The target is a VWFA domain-containing protein from Bdelloidea.

Target sequence: MTTSIDIAVCLDRSSSIAFYFKQIRLSLRSILNRALSCHQSDVRMALIEFQSHSHHWRTNIHPFTSSGDEFHEWIDAIEIENGNFNENKGIVDALGATLTLDWRPNVSHTYLYF

Starting minibinder sequence: MTLEEILEAFAADSKILEVEKRIDDDGTIRIRIVLPDENGKELTIHMVEPPKNGRIIIIVGPNSDLFFYFPNYRFRR

Computed backbone of the complex, before any changes:
Amino acid sequence: MTTSIDIAVCLDRSSSIAFYFKQIRLSLRSILNRALSCHQSDVRMALIEFQSHSHHWRTNIHPFTSSGDEFHEWIDAIEIENGNFNENKGIVDALGATLTLDWRPNVSHTYLYF
Amino acid sequence: MTLEEILEAFAADSKILEVEKRIDDDGTIRIRIVLPDENGKELTIHMVEPPKNGRIIIIVGPNSDLFFYFPNYRFRR
């Protein structure tokens, strides 16, 4: 029996994440590769970028994909926000964006809620 | 795939400063990982897996520790 797993990654592109970007990319690649190698898991990943306020946009939503290559292209295309915004209220917007994703039906009645 | 497998992937490639795991009364698993950065800031990653629904949220960013300690964000029916 194949288990459907949907993973939403909310990634803060502000400030100092550039130092960890290679590490984060490798870890997310490893996670997806493990999931894809398991016959008992059917994995999709979505990416939601968020940033400090005062820009024209506050979230960038990449819907679920089962393509590891597509997901990694999204990660590689991230442009880190220039600036010293240490306060980031975009996390609430990012969590709200997860509710707009095309989550697959599961056996649970649980849903994302703020 | 489980949150422990995801944690192992992060641990294999980085020095982890802190790991905190909580299991809520409804079975939701929450894991917070702290990684060092170059300027004395810390990168925090939160992972949340509600029970039996195949949904995982991973939050990456230094300002996301609020999520782990403030349960207003939660998986609810």
């Amino acid at each position: 029996m194949t288990t459907s797993i949907d993973i939403a990654v909310c990634l803060d592109r502000s400030s100092s994440i550039a130092f960890y970007f290679k590490q984060i990319r490798l870890s997310l690649r490893s996670i997806l590769n493990r999931a894809l190698s398991c016959h008992q898991s059917d994995v999709r990943m979505a990416l939601i970028e968020f940033q400090s306020h005062s820009h024209h946009w506050r979230t960038n939503i990449h819907p679920f994909t089962s393509s590891g290559d597509e997901f990694h292209e999204w990660i590689d295309a991230i442009e880190i926000e220039n600036g010293n915004f240490n306060e980031n209220k975009g996390i609430v917007d990012a969590l709200g964006a997860t509710l707009t994703l095309d989550w697959r039906p599961n056996v649970s009645h649980t849903y994302l809620y703020f | 795939m489980t949150l422990e497998e995801i944690l192992e992937a992060f641990a294999a490639d980085s020095k982890i400063l802190e790991v905190e795991k909580r299991i809520d009364d409804d079975g939701t698993i929450r894991i917070r990982i702290v990684l060092p950065d170059e300027n004395g800031k810390e990168l925090t990653i939160h992972m949340v897996e509600p029970p039996k629904n195949g949904r995982i949220i991973i939050i990456v960013g230094p300002n996301s520790d609020l999520f782990f300690y403030f349960p207003n964000y939660r998986f609810r029916r």

All structures and binding effects described here are computed predictions, and none has been measured.

Trial 1 makes the swaps E8D and N53T in the starting design. Binder Glu8, in helix 1, grazes target Arg34, and Asn53, in a loop, grazes target Asn106. Under these swaps, predicted binding is better, and both are kept. Asp8 remains marginal, while Thr53 rests against target Thr110. That contact may help, but neither swap is tested alone.

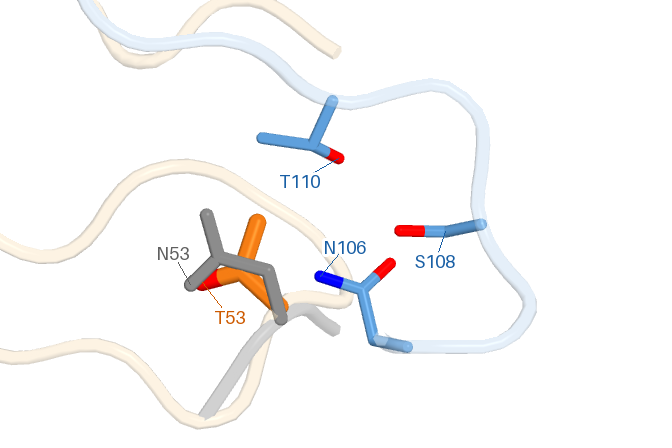
N53T with target Asn106, Ser108 and Thr110, with the old side chain gray, the new one orange and the target blue, as in all close-ups. In every panel, a dashed line is a polar contact in that particular model; the description keeps to bonds found in a majority of the models.

Trial 2 combines L43V, N72L, Y73V and F75V. Binder Leu43, in strand 3, meets target Tyr20 and Ile24, and Asn72 brushes target Phe114. In the binder's tail, Tyr73 contacts target Leu95, Thr98 and Phe114, and Phe75 contacts target Trp103 and residues 110 to 112. When it comes to this set, predicted binding stays about where it was, and nothing is kept. Val43 preserves its contacts, but the other positions lose most or all of theirs, suggesting that these tail contacts are dispensable here.

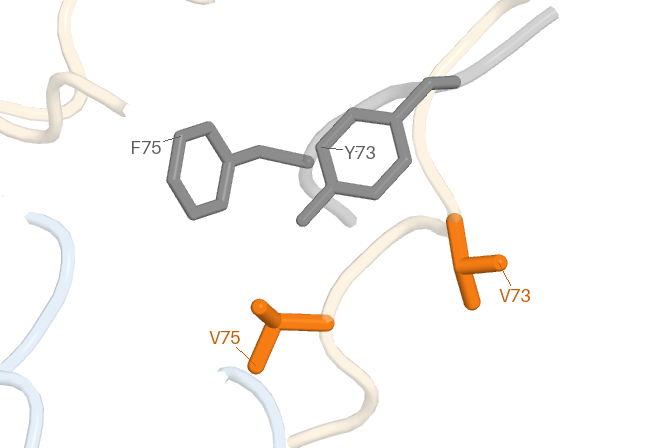
F75V and Y73V, with the old binder laid onto the new pose and no target residue near enough to draw.

Trial 3 tries D8N, I56T, I58L and Y73F. Binder Ile56 and Ile58, in strand 4, pair through their backbones with target Asp6, Ala8 and Cys10 and lie against Ile7 and Val9 of that strand. Binder Asp8 and Tyr73 sit as before. Our model suggests that the swaps severely hinder recognition of the target, and they are dropped. No reliable pose emerges. Threonine adds polarity and leucine favors strands less than isoleucine, so weakened pairing is a plausible but unisolated cause.

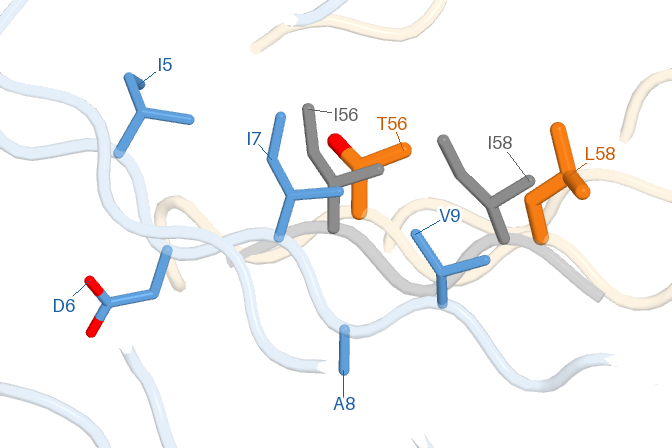
I58L and I56T laid onto the earlier design's pose, with target Ile5 through Val9.

Trial 4 makes P62S alone, just past strand 4, where the proline leans on target Asp12 and Ser16. The predicted affinity exceeds that of the best design so far, and the swap is kept. Ser62 only skims target Asp12 and Phe50, but binder Thr53 gains a backbone hydrogen bond to target Asn106, and binder Phe67 reaches target Leu95. A more flexible loop may let the binder settle.

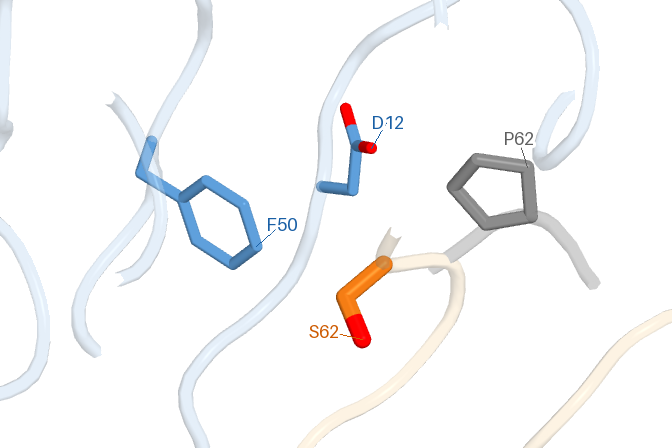
P62S with target Asp12 and Phe50, the old binder laid onto the new pose.

Trial 5 introduces I45V, N72A and R74F. Binder Ile45 and Asn72 lightly touch target Ile24 and Phe114, respectively, while Arg74 lies along target Tyr113, backbone bonded to backbone. Under these swaps, predicted binding is essentially unaffected, and none is retained. Val45 and Ala72 make no lasting contact, and Phe74 moves to target Leu99. The tail seems able to trade partners at little cost.

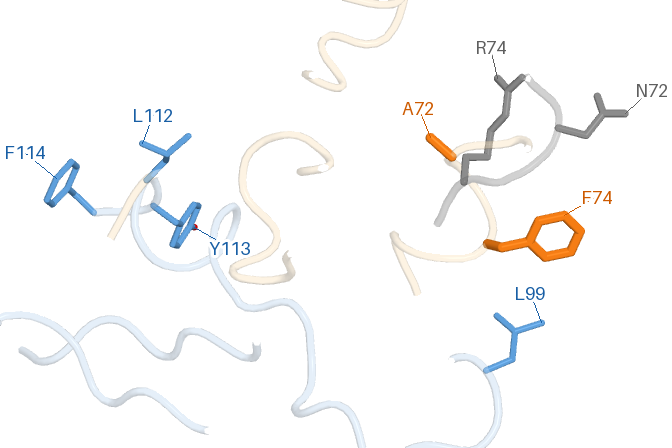
R74F and N72A with target Leu99, Leu112, Tyr113 and Phe114.

Trial 6 pairs I6E with N39R. Binder Ile6, in helix 1, sits against target Ile31, and Asn39, in a loop, against target Phe19. With this pair, predicted binding gets far worse, and both are discarded. The complex has no dependable model. A charge facing the hydrophobic Ile31 is the likelier problem, although Arg39 may contribute.

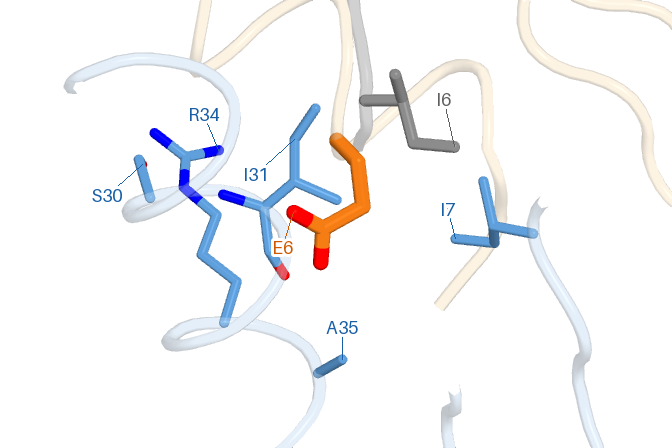
I6E laid onto the earlier design's pose, with target Ile7, Ser30, Ile31, Arg34 and Ala35.

Trial 7 tests N39D, V60E and Y73F. Binder Val60, in strand 4, bonds to the backbone of target Cys10 and Asp12 and nestles against target Leu11 and Ile24. Binder Asn39 meets target Phe19, and Tyr73 meets target Leu95 and Phe114. Our model suggests that the set greatly hinders recognition, and it is dropped. The binder cannot be placed with confidence. Burying glutamate among hydrophobic residues is probably costly, but the other swaps, both at positions changed in earlier losses, cannot be cleared.

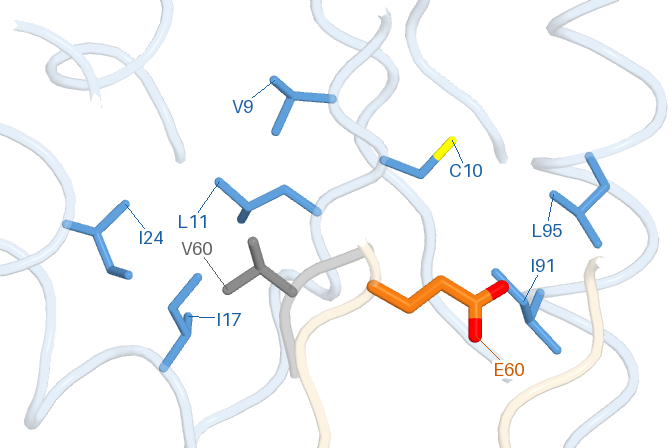
V60E laid onto the earlier design's pose, with nearby target residues including Leu11, Ile17 and Ile24.

Trial 8 makes F10I, R55Q and R76N. Binder Phe10, in helix 1, covers target Ser27 and Ile31. Binder Arg55, in strand 4, lies on target Trp103 and hydrogen-bonds to the backbone of target Arg104, while Arg76 skims target Thr110 and Tyr111. The predicted affinity trails that of the best design so far, which stands. Ile10 keeps only Ile31, Gln55 keeps Trp103 without the hydrogen bond, and Asn76 disengages. The lost ring or the lost bond could explain the decline.

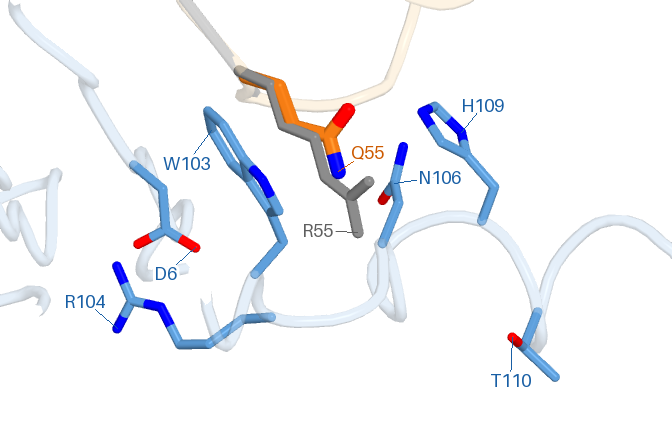
R55Q with nearby target residues including Asp6, Trp103 and Arg104.

Trial 9 combines D13E, S62P and N72K. Binder Asp13, in helix 1, touches target Leu26 and bonds to the backbone of target Ser27, while binder Ser62 and Asn72 make only glancing contacts. Under these swaps, predicted binding is about the same, and none is kept. Glu13 spreads across target Gln23, Leu26 and Ser27, Pro62 returns to target Asp12, and Lys72 has no steady partner. Since serine beat proline earlier, a gain from Glu13 may be masked.

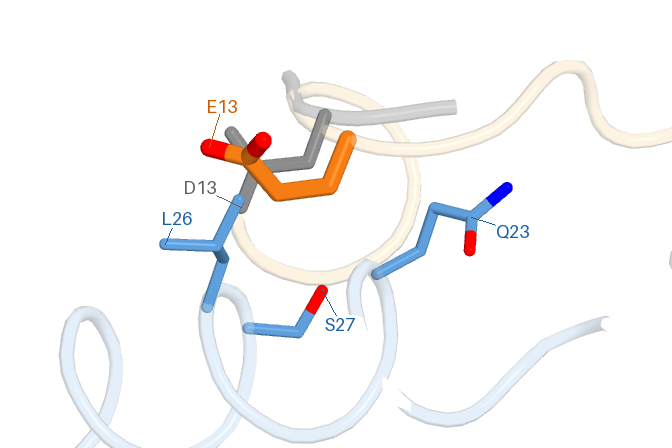
D13E with target Gln23, Leu26 and Ser27.

Trial 10 joins D13E to I57L, G61S and R76P. In binder strand 4, Ile57 loosely borders target Ala8, Cys10, Leu95, Thr98 and Trp103, and Gly61 grazes target Asp12. Binder Asp13 and Arg76 sit as before. When it comes to this combination, predicted binding gets better, and all four swaps are kept. Glu13 again spans its stretch of target helix, Leu57 settles on Ala8, Ser61 hydrogen-bonds to Asp12, and Pro76 meets target Leu99 and Trp103. Firmer contacts probably add up, though no single swap can be credited.

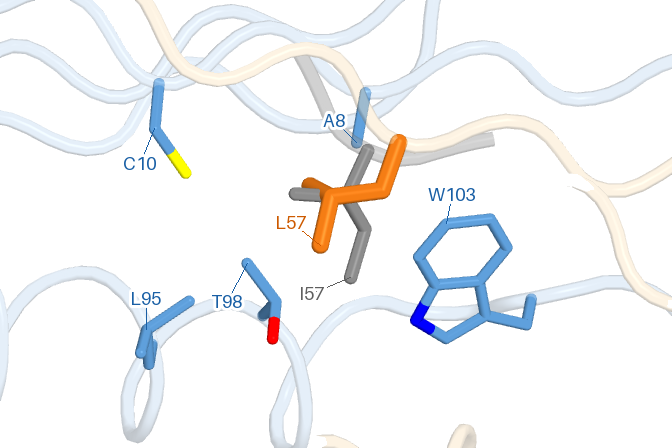
I57L with target Ala8, Cys10, Leu95, Thr98 and Trp103.

Trial 11 makes V60T alone, at the binder valine that pairs with the target strand and contacts its Leu11 and Ile24. Our model suggests that this hinders recognition, and valine stays. Thr60 still bonds to the target backbone but loses both hydrophobic contacts, and binder Ser61 and Ser62 lose their hydrogen bonds to target Asp12 and Ser16. Threonine is nearly valine's shape, so its polarity is the likely cause, consistent with the result for the set containing V60E.

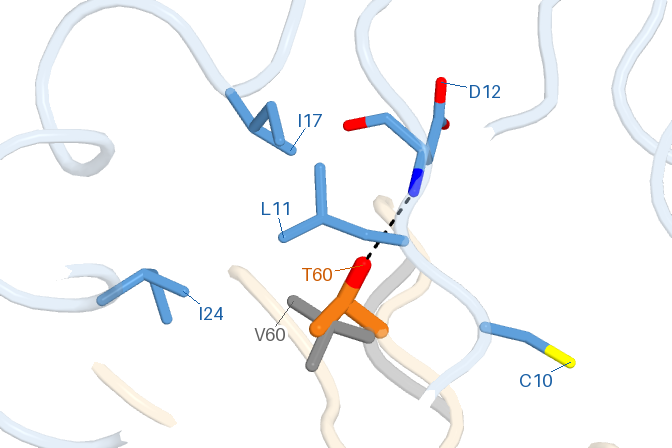
V60T with target Cys10, Leu11, Asp12, Ile17 and Ile24.

Trial 12 tests N63D, at a binder loop residue that skims target Asn88 and Ile91. The predicted affinity roughly equals that of the best design so far, and the swap is not kept. Asp63 sits closer to both residues, but that peripheral contact apparently adds little.

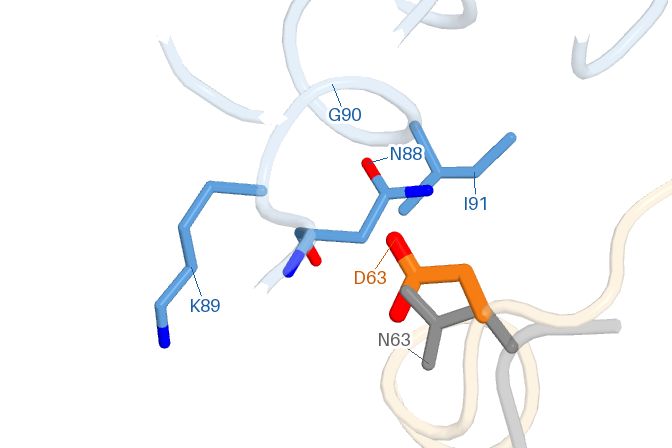
N63D with target Asn88 through Ile91.

Trial 13 makes A9Q in helix 1, where the alanine lies against target Ile31 and its backbone bonds to target Ser27. Under A9Q, predicted binding is worse, and alanine stays. Gln9 retains Ile31 but loses the bond, and binder Glu13 leaves target Gln23. The larger side chain may hold the helices apart.

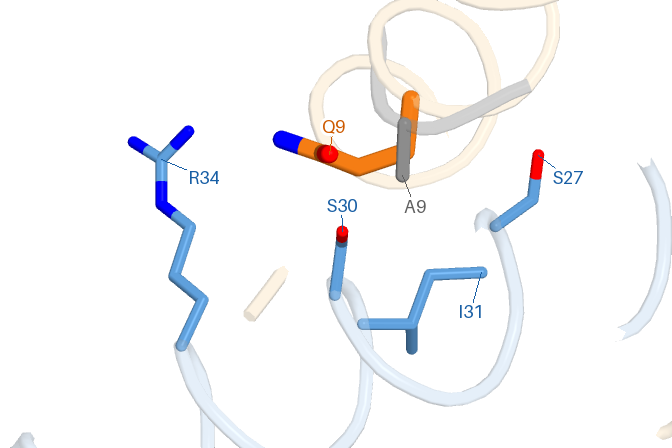
A9Q with target Ser27, Ser30, Ile31 and Arg34.

Trial 14 applies the reversions T53N, L57I and S61G. Binder Thr53 rests on target Asn106, Leu57 rests on target Ala8, and Ser61 bonds to target Asp12. With these swaps, predicted binding gets far worse, and they are rejected. Asn53 and Gly61 make only faint contact, Ile57 shifts to target Trp103, and binder Tyr73 leaves target Leu95. The displaced residues evidently matter as a group, though their shares are unknown.

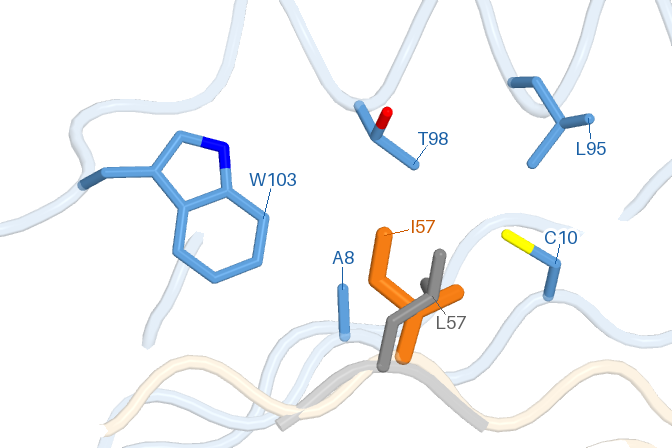
L57I with target Ala8, Cys10, Leu95, Thr98 and Trp103.

Trial 15 introduces E5D, I59V and R77N. The backbone of binder Glu5 bonds to target Arg34, Ile59 in strand 4 contacts target Cys10 and Leu95, and the terminal Arg77 brushes target Leu112. Our model suggests that the set enhances recognition, and it is carried forward. Asp5 keeps the bond, Val59 keeps only Cys10, Asn77 comes free, and binder Val60 loses target Ile24. These contacts do not explain the gain.

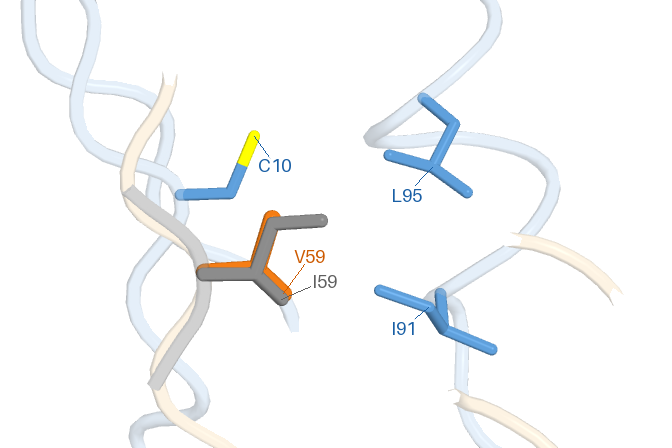
I59V with target Cys10, Ile91 and Leu95.

Trial 16 combines I58V, N63D and L66T. Binder Ile58 pairs with the target strand and covers its Ile7 and Val9. Binder Asn63 grazes target Ile91, and Leu66, in helix 2, presses against it. The predicted affinity falls far below that of the best design so far, and the set is dropped. The binder shifts: Val58 pairs with target Tyr111 and Tyr113, Asp63 and Thr66 lose contact, and binder Ile6 leaves target Ile31. Losing a hydrophobic anchor on Ile91 may allow the move.

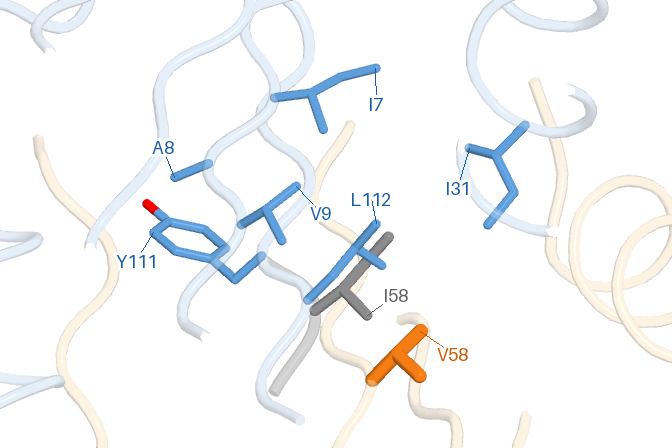
I58V with target Ile7, Ala8, Val9, Ile31, Tyr111 and Leu112.

Trial 17 tries I58V and N63D with L35I. Binder Leu35, in strand 2, lies against target Tyr20 and bonds to it through the backbone, and the other two sit as before. Under these swaps, predicted binding is essentially unaffected, and none is kept. Ile35 keeps the contact without the bond, Val58 holds the usual strand pairing, and Asp63 meets target Lys89. This points to L66T as the main liability in trial 16, unless L35I compensates here.

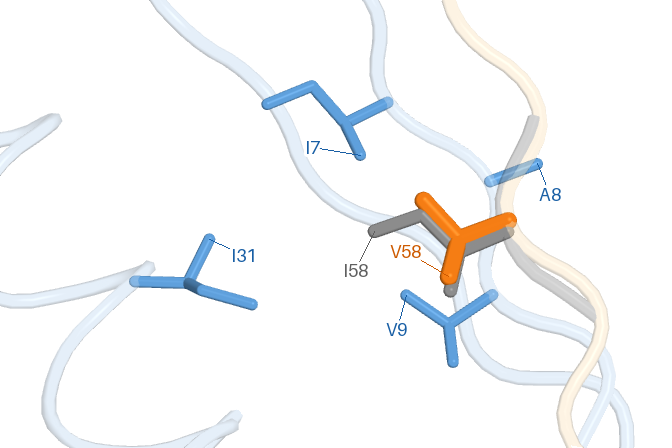
I58V with target Ile7, Ala8, Val9 and Ile31.

Trial 18 makes N63D alone in the current background, where the asparagine skims target Ile91. When it comes to this swap, predicted binding stays about where it was, and it is not retained. Asp63 reaches target Lys89, and binder Val60 regains target Ile24. Opposite charges meet, but probably too near solvent to matter much.

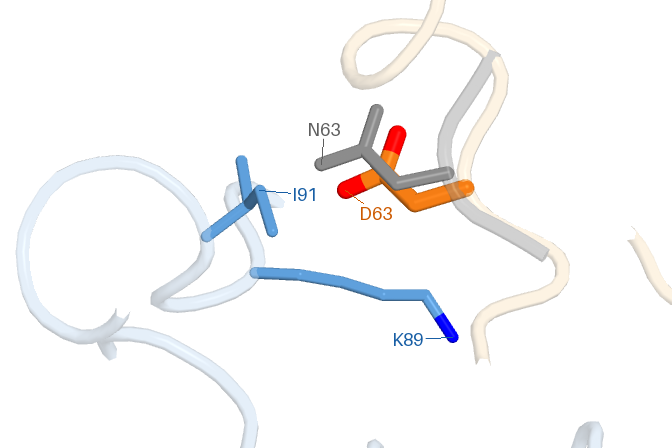
N63D with target Lys89 and Ile91.

Trial 19 makes L35I, N63D and S64P. Binder Leu35 contacts target Tyr20, Asn63 skims target Ile91, and Ser64, at the start of helix 2, has no steady target partner. Our model suggests that the set enhances recognition, and all three are kept. Ile35 stays on Tyr20, which exchanges a backbone bond from binder Pro36 for one from binder Lys41, and Asp63 meets target Lys89. Pro64 also has no steady partner. It may stiffen the start of the helix, and the other two swaps made little difference in earlier trials, but it is never tested alone.

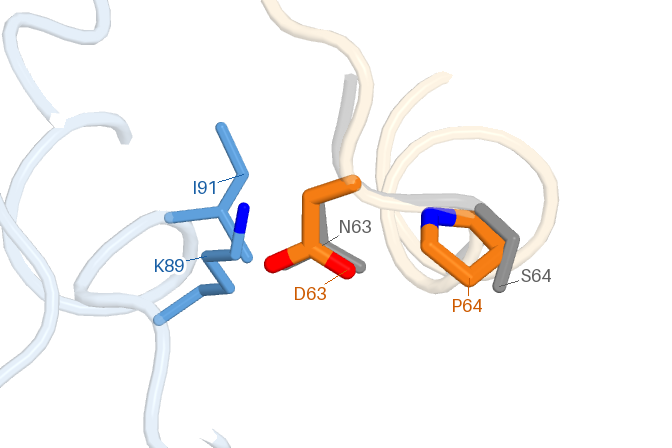
N63D and S64P with target Lys89 and Ile91.

The design from trial 19 is the best overall, with predicted binding far better than that of the start and a confidently modelled interface.

Final sequence: MTLEDILDAFAAESKILEVEKRIDDDGTIRIRIVIPDENGKELTIHMVEPPKTGRILIVVSSDPDLFFYFPNYRFPN

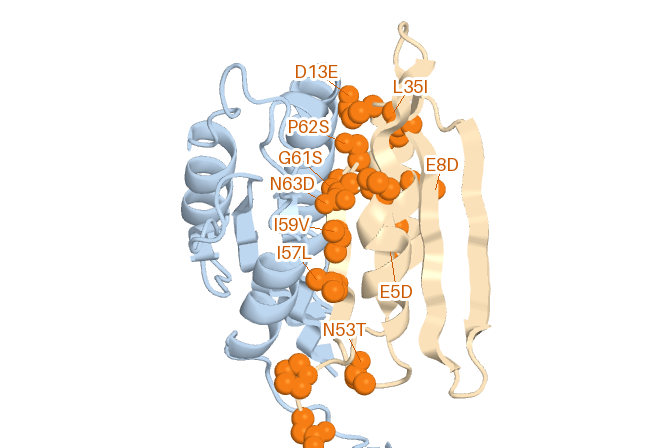
The final complex, with the target pale blue, the binder pale orange and side chains that differ from the start as orange spheres.

The predictions favor a binder whose strand, here residues 54 to 60, pairs with target Asp6 through Asp12. On that strand they favor isoleucine at 56, isoleucine or valine at 58, and a nonpolar valine at 60 facing target Leu11 and Ile24. Leu57 and Ser61, which bonds to target Asp12, are favored as a group with Thr53, as are serine at 62 and, less certainly, Arg55 against target Trp103.

Against the target helix bearing Ser27 and Ile31, they favor a small residue at binder position 9, probably flanked by hydrophobic Ile6 and aromatic Phe10. Aliphatic side chains at binder positions 35 and 43 suit target Tyr20, and leucine at 66 appears to suit target Ile91. The binder's tail is more forgiving, and charge at 63 does little alone. The changes to avoid are polarity at 60, bulk at 9 and, on the evidence of combined swaps, polar or charged side chains at 6, 56 and 66.